Target, a DUF2513 domain-containing protein from Coriobacteriia (possibly a single domain of it): MKRDLDLVRAILITAENADGPIGDAVLAAIEPNARKAAYHLELMQAHGLIRADVKYDGLNRTPCMMELTSVTWEGYDYLDAIRSPKVWEKAKASMLGALGEVSLSLAKETSLMVARRLIEQQLS

Starting binder, a 63-residue minibinder: SAEEFLEEAIRAFREGRAEEIRRVAEELLREARRRGRKDDYRAYRRTLRLLAALEEVRRERSQ

Folding the sequences together gives this model.
């Protein structure tokens, strides 16, 4: 399954506004495909962005319960860099132009560079 | 309860009734403030912030 960085961003934005854990209902409102949602929660937890619990049912490994319990300090730092739609769209365009793909490992740095450039333009 | 309202709000959002449920949440928020129900007030405010975030997220992902 391909990593969807727009989904990662959407989950973080929603979690910040929830002011507490978010469960199956809220996650389904963001991403109706439960396998995709669960995959991204596990990816985000492995990257240290969130704490989450995911339980699977049976041999098919179908998610049966998902809960994002908290956003970590690093998760908030990442979100702060990518929260602005204008910054995020430009950062994605830059990574696609330079790399041919959007990179999770570079998303924060690219977004910060874009934000700095936009601020400098406003000051000039 | 305010917690039960959150689940109903999410259902309404997914059914395309986000504006309707937002108006209801705003009235519940105002009533909670008038009656000094601090826990309900915070819960409805949280629901409104969540609905706004979900709507923004859905709009961005549909482009």
């Amino acid at each position: 399954m391909k990593r969807d960085l727009d989904l990662v961003r959407a989950i973080l934005i929603t979690a910040e506004n929830a002011d507490g854990p978010i469960g199956d209902a809220v996650l389904a409102a963001i991403e109706p495909n439960a396998r995709k949602a669960a995959y991204h929660l596990e990816l985000m937890q492995a990257h240290g962005l969130i704490r989450a619990d995911v339980k699977y049912d049976g041999l098919n490994r179908t998610p049966c319960m998902m809960e994002l319990t908290s956003v970590t300090w690093e998760g908030y730092d990442y979100l702060d860099a990518i929260r602005s739609p204008k910054v995020w769209e430009k950062a994605k365009a830059s990574m696609l132009g330079a790399l041919g793909e959007v990179s999770l490992s570079l998303a924060k740095e690219t977004s910060l560079m874009v934000a700095r450039r936009l601020i400098e333009q406003q000051l000039s | 309860s305010a917690e039960e309202f959150l689940e109903e709000a999410i259902r309404a959002f997914r059914e395309g009734r986000a504006e309707e449920i937002r108006r209801v949440a705003e009235e519940l928020l105002r009533e909670a403030r008038r009656r000094g129900r601090k826990d309900d007030y915070r819960a409805y405010r949280r629901t409104l912030r969540l609905l706004a975030a979900l709507e923004e997220v859905r709009r961005e992902r549909s482009q």

The site was a mostly helical surface. The target's Ala10, Ile13, Ala18, Val26, Ala29 and Ile30 formed a nonpolar patch, bordered by Asp4, Arg9, Asn17, Asp19 and Glu31. The binder approached it with helices 1 and 3. All structures and binding outcomes below came from computation, and none was measured.

Each mutant was built on the best design so far, called the incumbent, and compared with it. Mutations always refer to the binder.

## Mutant 1: positions 49, 53 and 54

Arg49Ala + Ala53Leu + Leu54Val was predicted to diminish binding sharply. In helix 3, Arg49 had grazed the target's Glu16 and Asn17, Ala53 had rested against Asn17, and Leu54 against Ala29 and Ile30. The mutant could not be placed reliably, so its contacts were unknown. Leucine may have crowded position 53, or valine fallen short at 54.

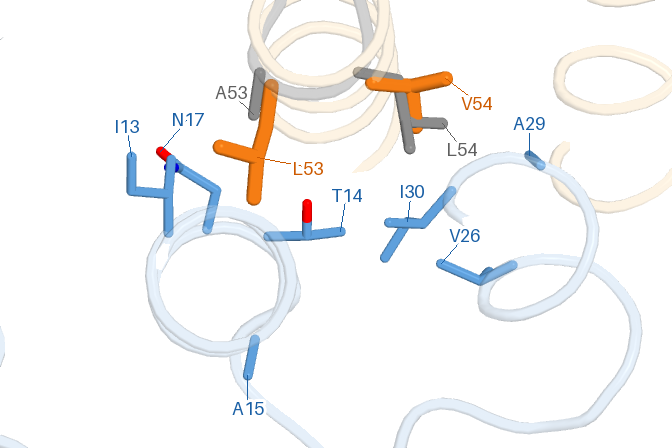
Ala53Leu and Leu54Val overlaid on the earlier pose near the target's Asn17, Ala29 and Ile30, with old side chains gray, new ones orange and target residues blue. Here and below, any dashes link polar atoms that lie close in one sampled model; the discussion ignores those that don't recur across predictions.

## Mutant 2: positions 46 and 61

With Arg46Met + Arg61Thr, the modelled interface deteriorated severely, leaving no trustworthy pose. Arg46 had lain against the target's Ala18 and Asp19. Arg61 had formed salt bridges with Asp4 and Glu31, touched Leu7 and hydrogen-bonded to the Ile30 backbone, despite the like charge of Lys36 nearby. Short, neutral threonine could hardly have reproduced that network, though its share of the loss was not isolated.

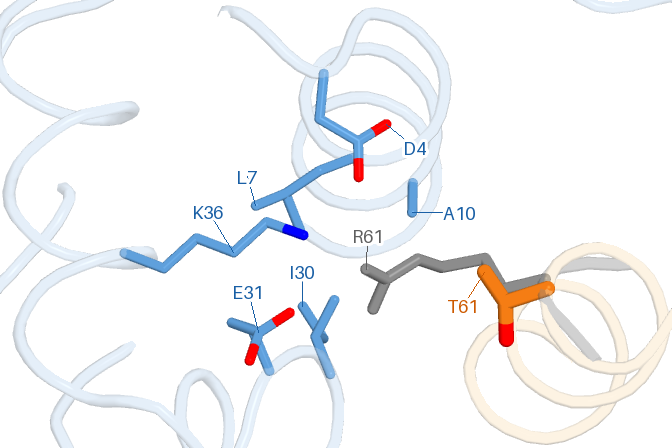
Arg61Thr overlaid on the earlier pose, with the target's Asp4, Ile30 and Glu31.

## Mutant 3: positions 49, 57 and 61

Arg49Lys + Val57Ile + Arg61Pro was expected to hurt badly, and no dependable pose emerged. Lysine kept the charge at 49, and isoleucine slightly enlarged a side chain seated on the target's Ala10 and Ile13. Proline was the likeliest culprit, since it removes arginine's charge and lacks the backbone NH that a helix uses for hydrogen bonding.

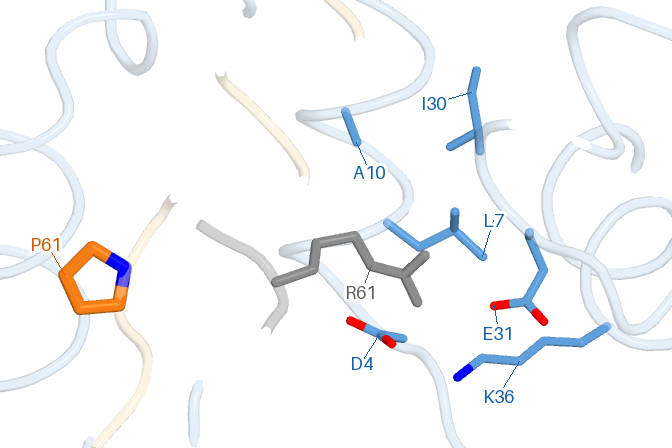
Arg61Pro overlaid on the earlier pose beside the target's Asp4, Leu7 and Glu31.

## Mutant 4: positions 49, 50 and 60

Predicted binding fell steeply with Arg49Ala + Leu50Phe + Glu60Met. Leu50 had fitted against the target's Ala18 and Val26, while Glu60 had paired with Arg9 and touched Pro85. Methionine cannot form that salt bridge, and phenylalanine demands more room, but without a credible pose neither explanation could be checked.

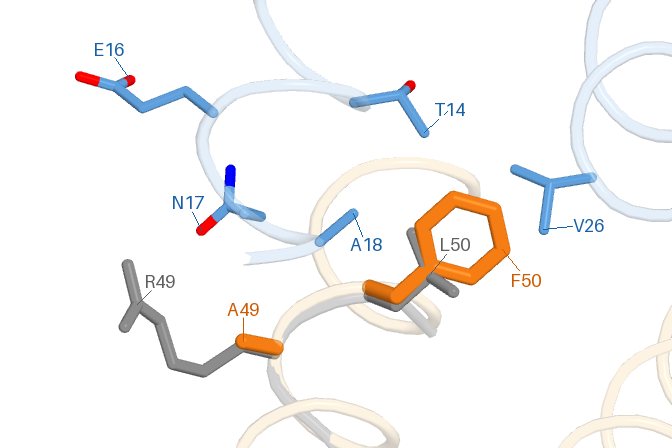
Leu50Phe and Arg49Ala overlaid on the earlier pose near the target's Asn17, Ala18 and Val26.

## Mutant 5: positions 46, 53 and 54

Arg46Ser + Ala53Phe + Leu54Ile caused a large deterioration of the modelled interface, and the binder's placement became uncertain. Serine shortened the side chain beside the target's Ala18 and Asp19, and isoleucine reshaped the one beside Ala29 and Ile30. Phenylalanine put a ring where only a methyl group had met Asn17, again suggesting crowding.

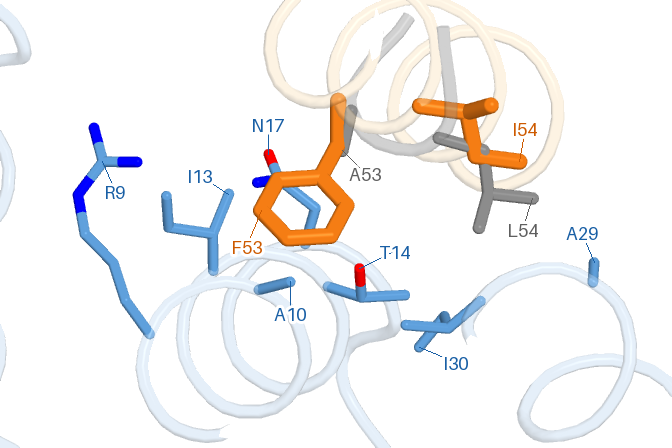
Leu54Ile and Ala53Phe overlaid on the earlier pose, with the target's Ile13, Asn17 and Ala29.

## Mutant 6: position 6

Leu6Arg was predicted to boost binding and became the incumbent. Leu6, in helix 1, had made no consistent contact, whereas arginine just reached the target's Ala18 and Pro21. Meanwhile, binder Arg14 lost its contact with the target's Ala28, and binder Leu54 its contact with Ile30. These shifts did not explain the gain, though a charged residue may have suited this peripheral position.

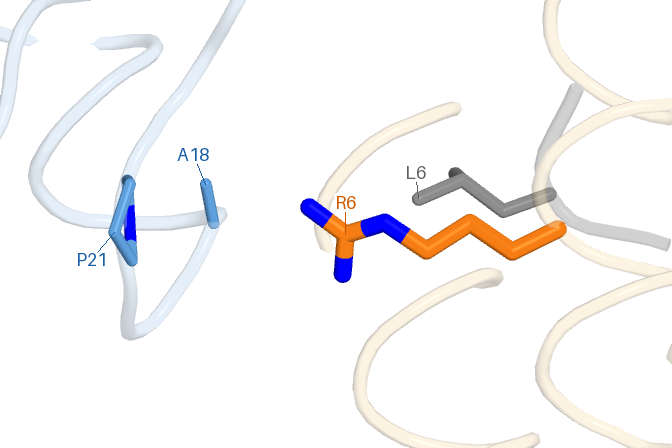
Leu6Arg with the target's Ala18 and Pro21.

## Mutant 7: positions 13 and 61

Phe13Arg + Arg61Tyr was expected to hurt substantially. Phe13 had sat against the target's Ala29, which arginine only brushed, and binder Arg14 also lost hold of that alanine. Tyr61 lay against Asp6, Leu7, Ala10 and Ile30 and hydrogen-bonded to Glu31 and Lys36, but the salt bridges to Asp4 and Glu31 were gone. The new contacts apparently could not offset the lost charge pairing, the looser helix 1 packing, or both.

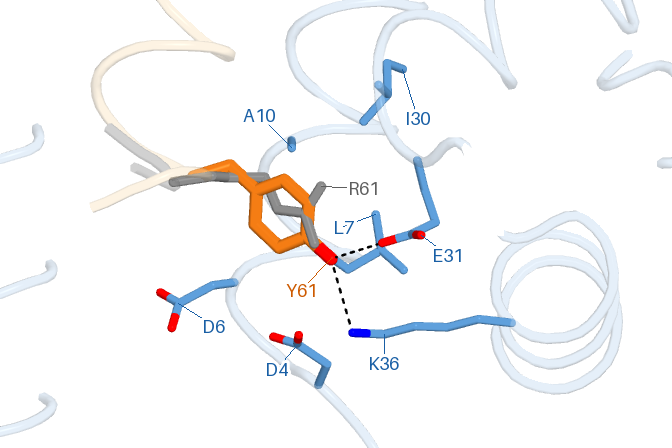
Arg61Tyr among the target's Asp4, Leu7, Glu31 and Lys36.

## Mutant 8: positions 42, 49 and 52

The modelled interface improved with Arg42Glu + Arg49Lys + Ala52Ile, and all three were carried forward. In the incumbent, Arg49 had hydrogen-bonded to the target's Asn17 and paired with Asp19. Lysine kept the salt bridge and leaned against Asn17. Binder Arg14 regained the target's Ala28, and binder Glu60 gained contact with Pro85. Positions 42 and 52 had no lasting target contact before or after, and no single mutation could be credited.

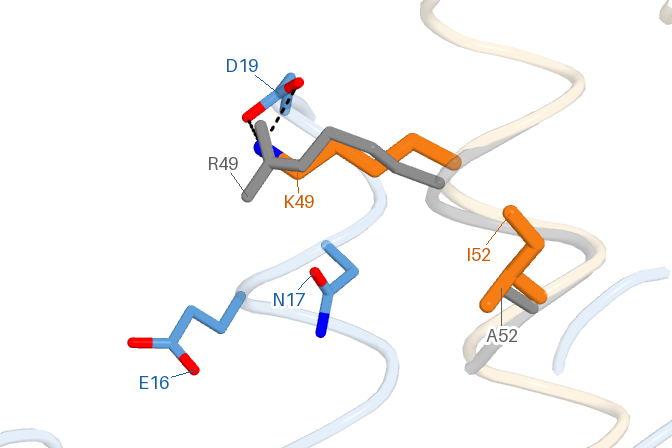
Arg49Lys and Ala52Ile, with the target's Glu16, Asn17 and Asp19.

## Mutant 9: position 53

Ala53Tyr was predicted to diminish binding drastically, and the mutant had no reliable pose. This time the mutation stood alone. Alanine had fitted against the target's Asn17, probably leaving too little space for a ring. That reading also agreed with the losses in mutants carrying leucine or phenylalanine here.

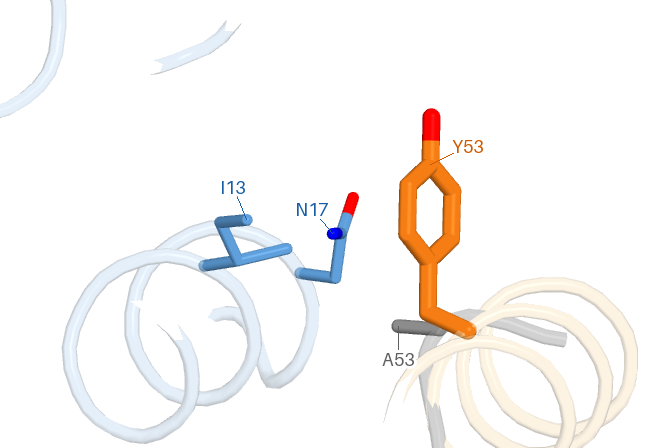
Ala53Tyr beside the target's Ile13 and Asn17.

## Mutant 10: positions 14 and 57

For Arg14Leu + Val57Tyr, the modelled interface deteriorated greatly and no convincing placement remained. Arg14 had stretched across the target's Ala28 and Ala29, and Val57 had nestled against Ala10 and Ile13. Leucine may have been too short for the first role, or tyrosine too bulky for the second.

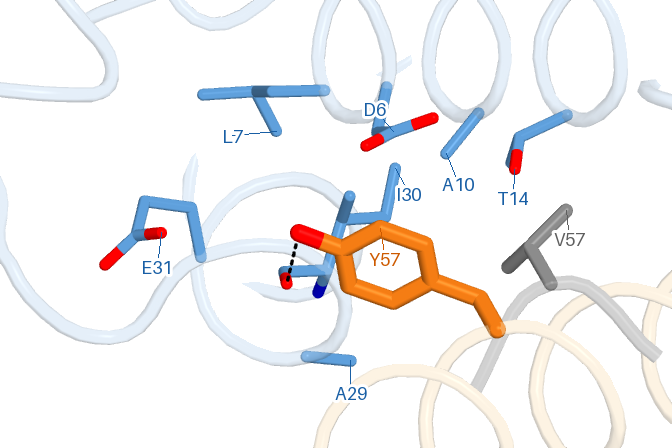
Val57Tyr near the target's Leu7, Ala10 and Ile30.

## Mutant 11: position 14

Arg14Gln was expected to hurt considerably. Glutamine still met the target's Ala29 but no longer Ala28. Arginine had shown no salt bridge here, so its value plausibly lay in its long side chain, whose methylene groups can cover small nonpolar residues. A contribution from its charge remained possible.

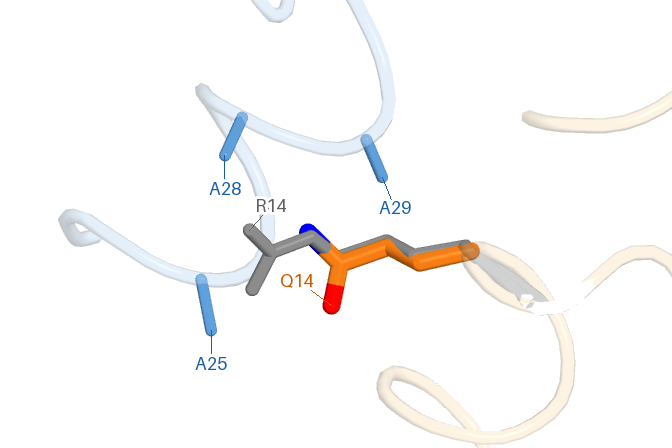
Arg14Gln with the target's Ala25, Ala28 and Ala29.

## Mutant 12: positions 49 and 60

Lys49Ser + Glu60Asn brought a large drop in predicted binding, with no dependable pose. Lys49 had paired with the target's Asp19 and touched Asn17, while Glu60 had paired with Arg9 and touched Pro85. Both replacements were shorter and neutral, suggesting that polarity alone could not substitute for reach and complementary charge in at least one of these places.

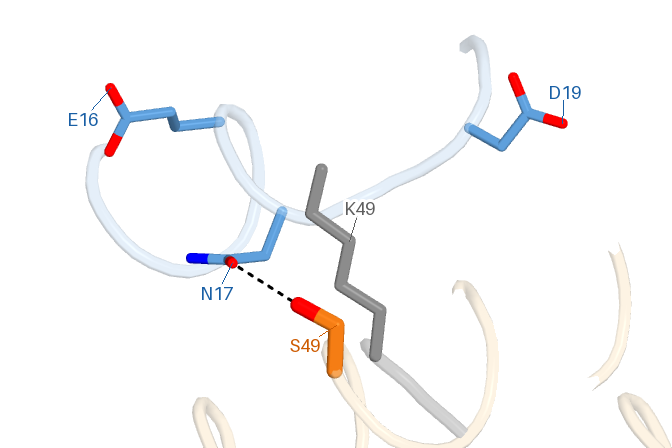
Lys49Ser near the target's Glu16, Asn17 and Asp19.

## Mutant 13: positions 23 and 55

Arg23Ala + Glu55Ile was predicted to boost binding, making this the new incumbent. Neither position 23, in helix 2, nor position 55, in helix 3, touched the target consistently before or after. Contacts therefore offered no explanation, although the pair might have steadied the binder's own fold.

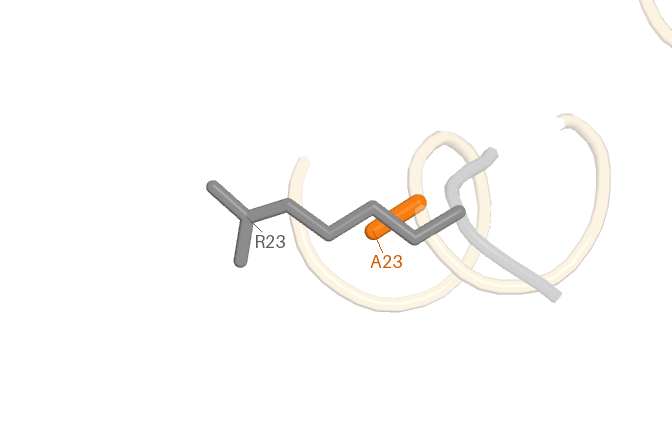
Arg23Ala, with no target residue close enough to draw.

## Mutant 14: position 38

Lys38Glu left the modelled interface essentially unchanged and was not retained. Neither side chain made a lasting target contact from this position in helix 3, which probably explained why even a charge reversal was tolerated.

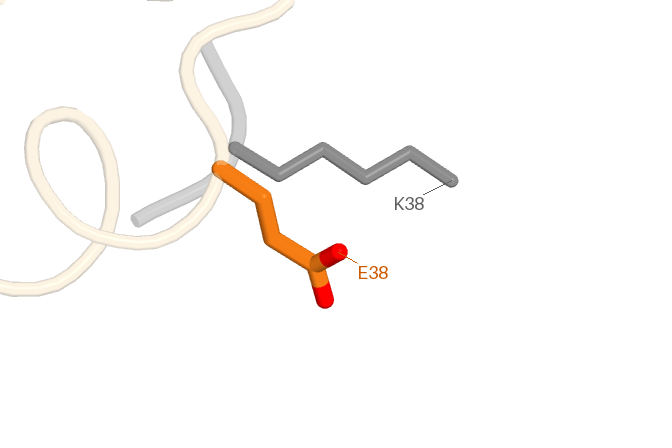
Lys38Glu, with no target residue within drawing range.

## Mutant 15: positions 14 and 57

Arg14Ser + Val57Arg was expected to hurt severely, and the binder could not be positioned with confidence. Serine lacked the length with which Arg14 had covered the target's Ala28 and Ala29. Arginine at 57 brought bulk and charge to the nonpolar Ala10 and Ile13. Either could have accounted for the loss.

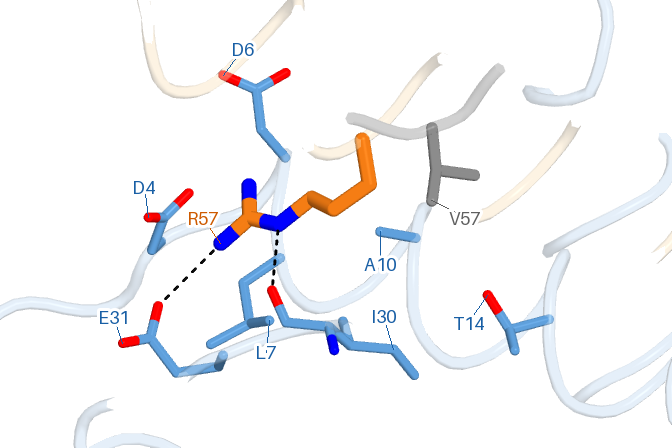
Val57Arg near the target's Leu7, Ala10 and Glu31.

## Mutant 16: positions 50 and 60

The modelled interface deteriorated markedly with Leu50Phe + Glu60Asp. Phe50 kept the target's Ala18 and Val26 and added Thr14 and Asn17, while Asp60 retained Arg9 and Pro85. Binder Arg46 gained a salt bridge to the target's Asp19, and binder Arg61 reached Ala10. However, binder Lys49 lost Asn17 and Asp19, and binder Leu54 lost Thr14. The ring may have displaced its neighbours, though the shorter acid could also have shifted the helix.

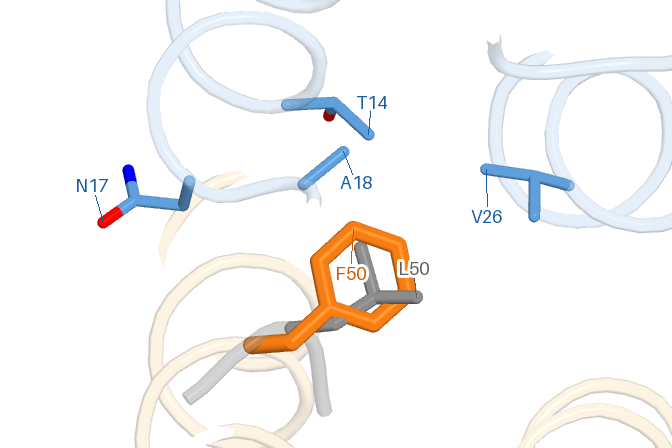
Leu50Phe among the target's Thr14, Asn17, Ala18 and Val26.

## Mutant 17: positions 14, 54 and 58

Arg14Ala + Leu54Ile + Arg58Ser was predicted to diminish binding greatly. Ala14 let go of the target's Ala28 and Ala29, and Ile54 kept Thr14 but lost Ala29. Ser58 skimmed Ala29 and Ile30, where arginine had only grazed Ala29. Binder Leu50 also lost the target's Val26, while binder Arg61 gained Asp6. Thinner coverage of the nonpolar patch was a plausible cause.

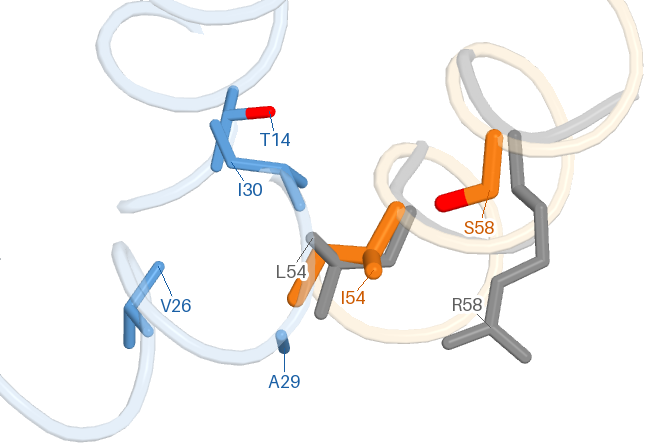
Leu54Ile and Arg58Ser with the target's Thr14, Val26, Ala29 and Ile30.

## Mutant 18: positions 4 and 57

Glu4Ala + Val57Thr made no appreciable difference to predicted binding, so the incumbent stayed. Position 4 had no regular target contact in either form. Threonine, similar to valine in size and branching, preserved the contacts with the target's Ala10 and Ile13, suggesting that shape mattered more here than a strictly nonpolar side chain.

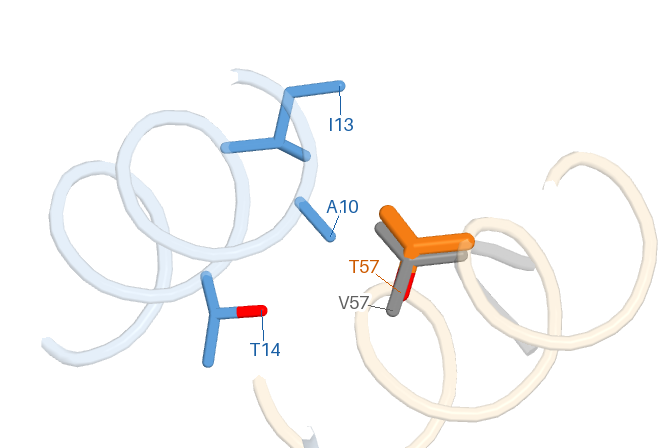
Val57Thr beside the target's Ala10, Ile13 and Thr14.

## The final design

The best design was mutant 13, carrying Leu6Arg + Arg23Ala + Arg42Glu + Arg49Lys + Ala52Ile + Glu55Ile. Its interface was modelled with confidence, and its predicted binding was far better than that of the start.

Final binder: SAEEFREEAIRAFREGRAEEIRAVAEELLREARRRGRKDDYEAYRRTLKLLIALIEVRRERSQ

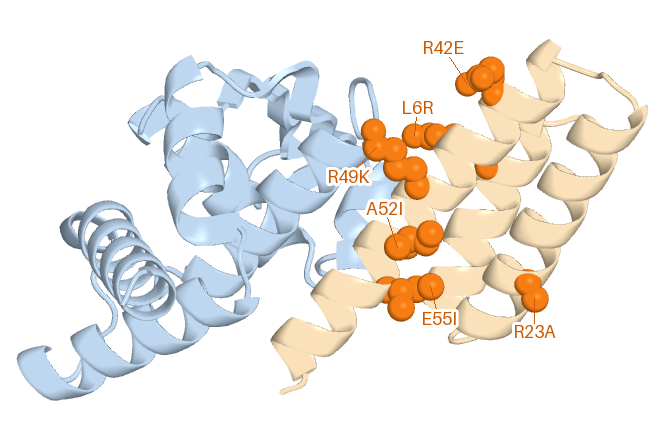
The final complex, with the target pale blue, the binder pale orange and side chains differing from the start as orange spheres.

## What the target wanted

The predictions favored a close-fitting nonpolar centre. From helix 1, binder Ile10 covered the target's Ala25 and Val26, Phe13 met Ala29, and the long Arg14 spanned Ala28 and Ala29. Helix 3 supplied Leu50 against Ala18 and Val26, Leu54 against Thr14 and Ala29, a tiny Ala53 against Asn17, and a compact valine or threonine at 57 against Ala10 and Ile13.

Around that centre, they favored complementary charges: binder Lys49 for the target's Asp19, Glu60 for Arg9, and Arg61 for Asp4 and Glu31. The predicted gains came from leaving the centre intact and changing its margins or positions away from the target.

The clearest things to avoid, each tested singly, were a bulky residue at 53 and a shorter one at 14. Large side chains at 50 or 57, shorter or β-branched replacements for Leu54, and loss of charge at 49, 60 or 61 were also disfavored by the predictions, though only in combination with other mutations.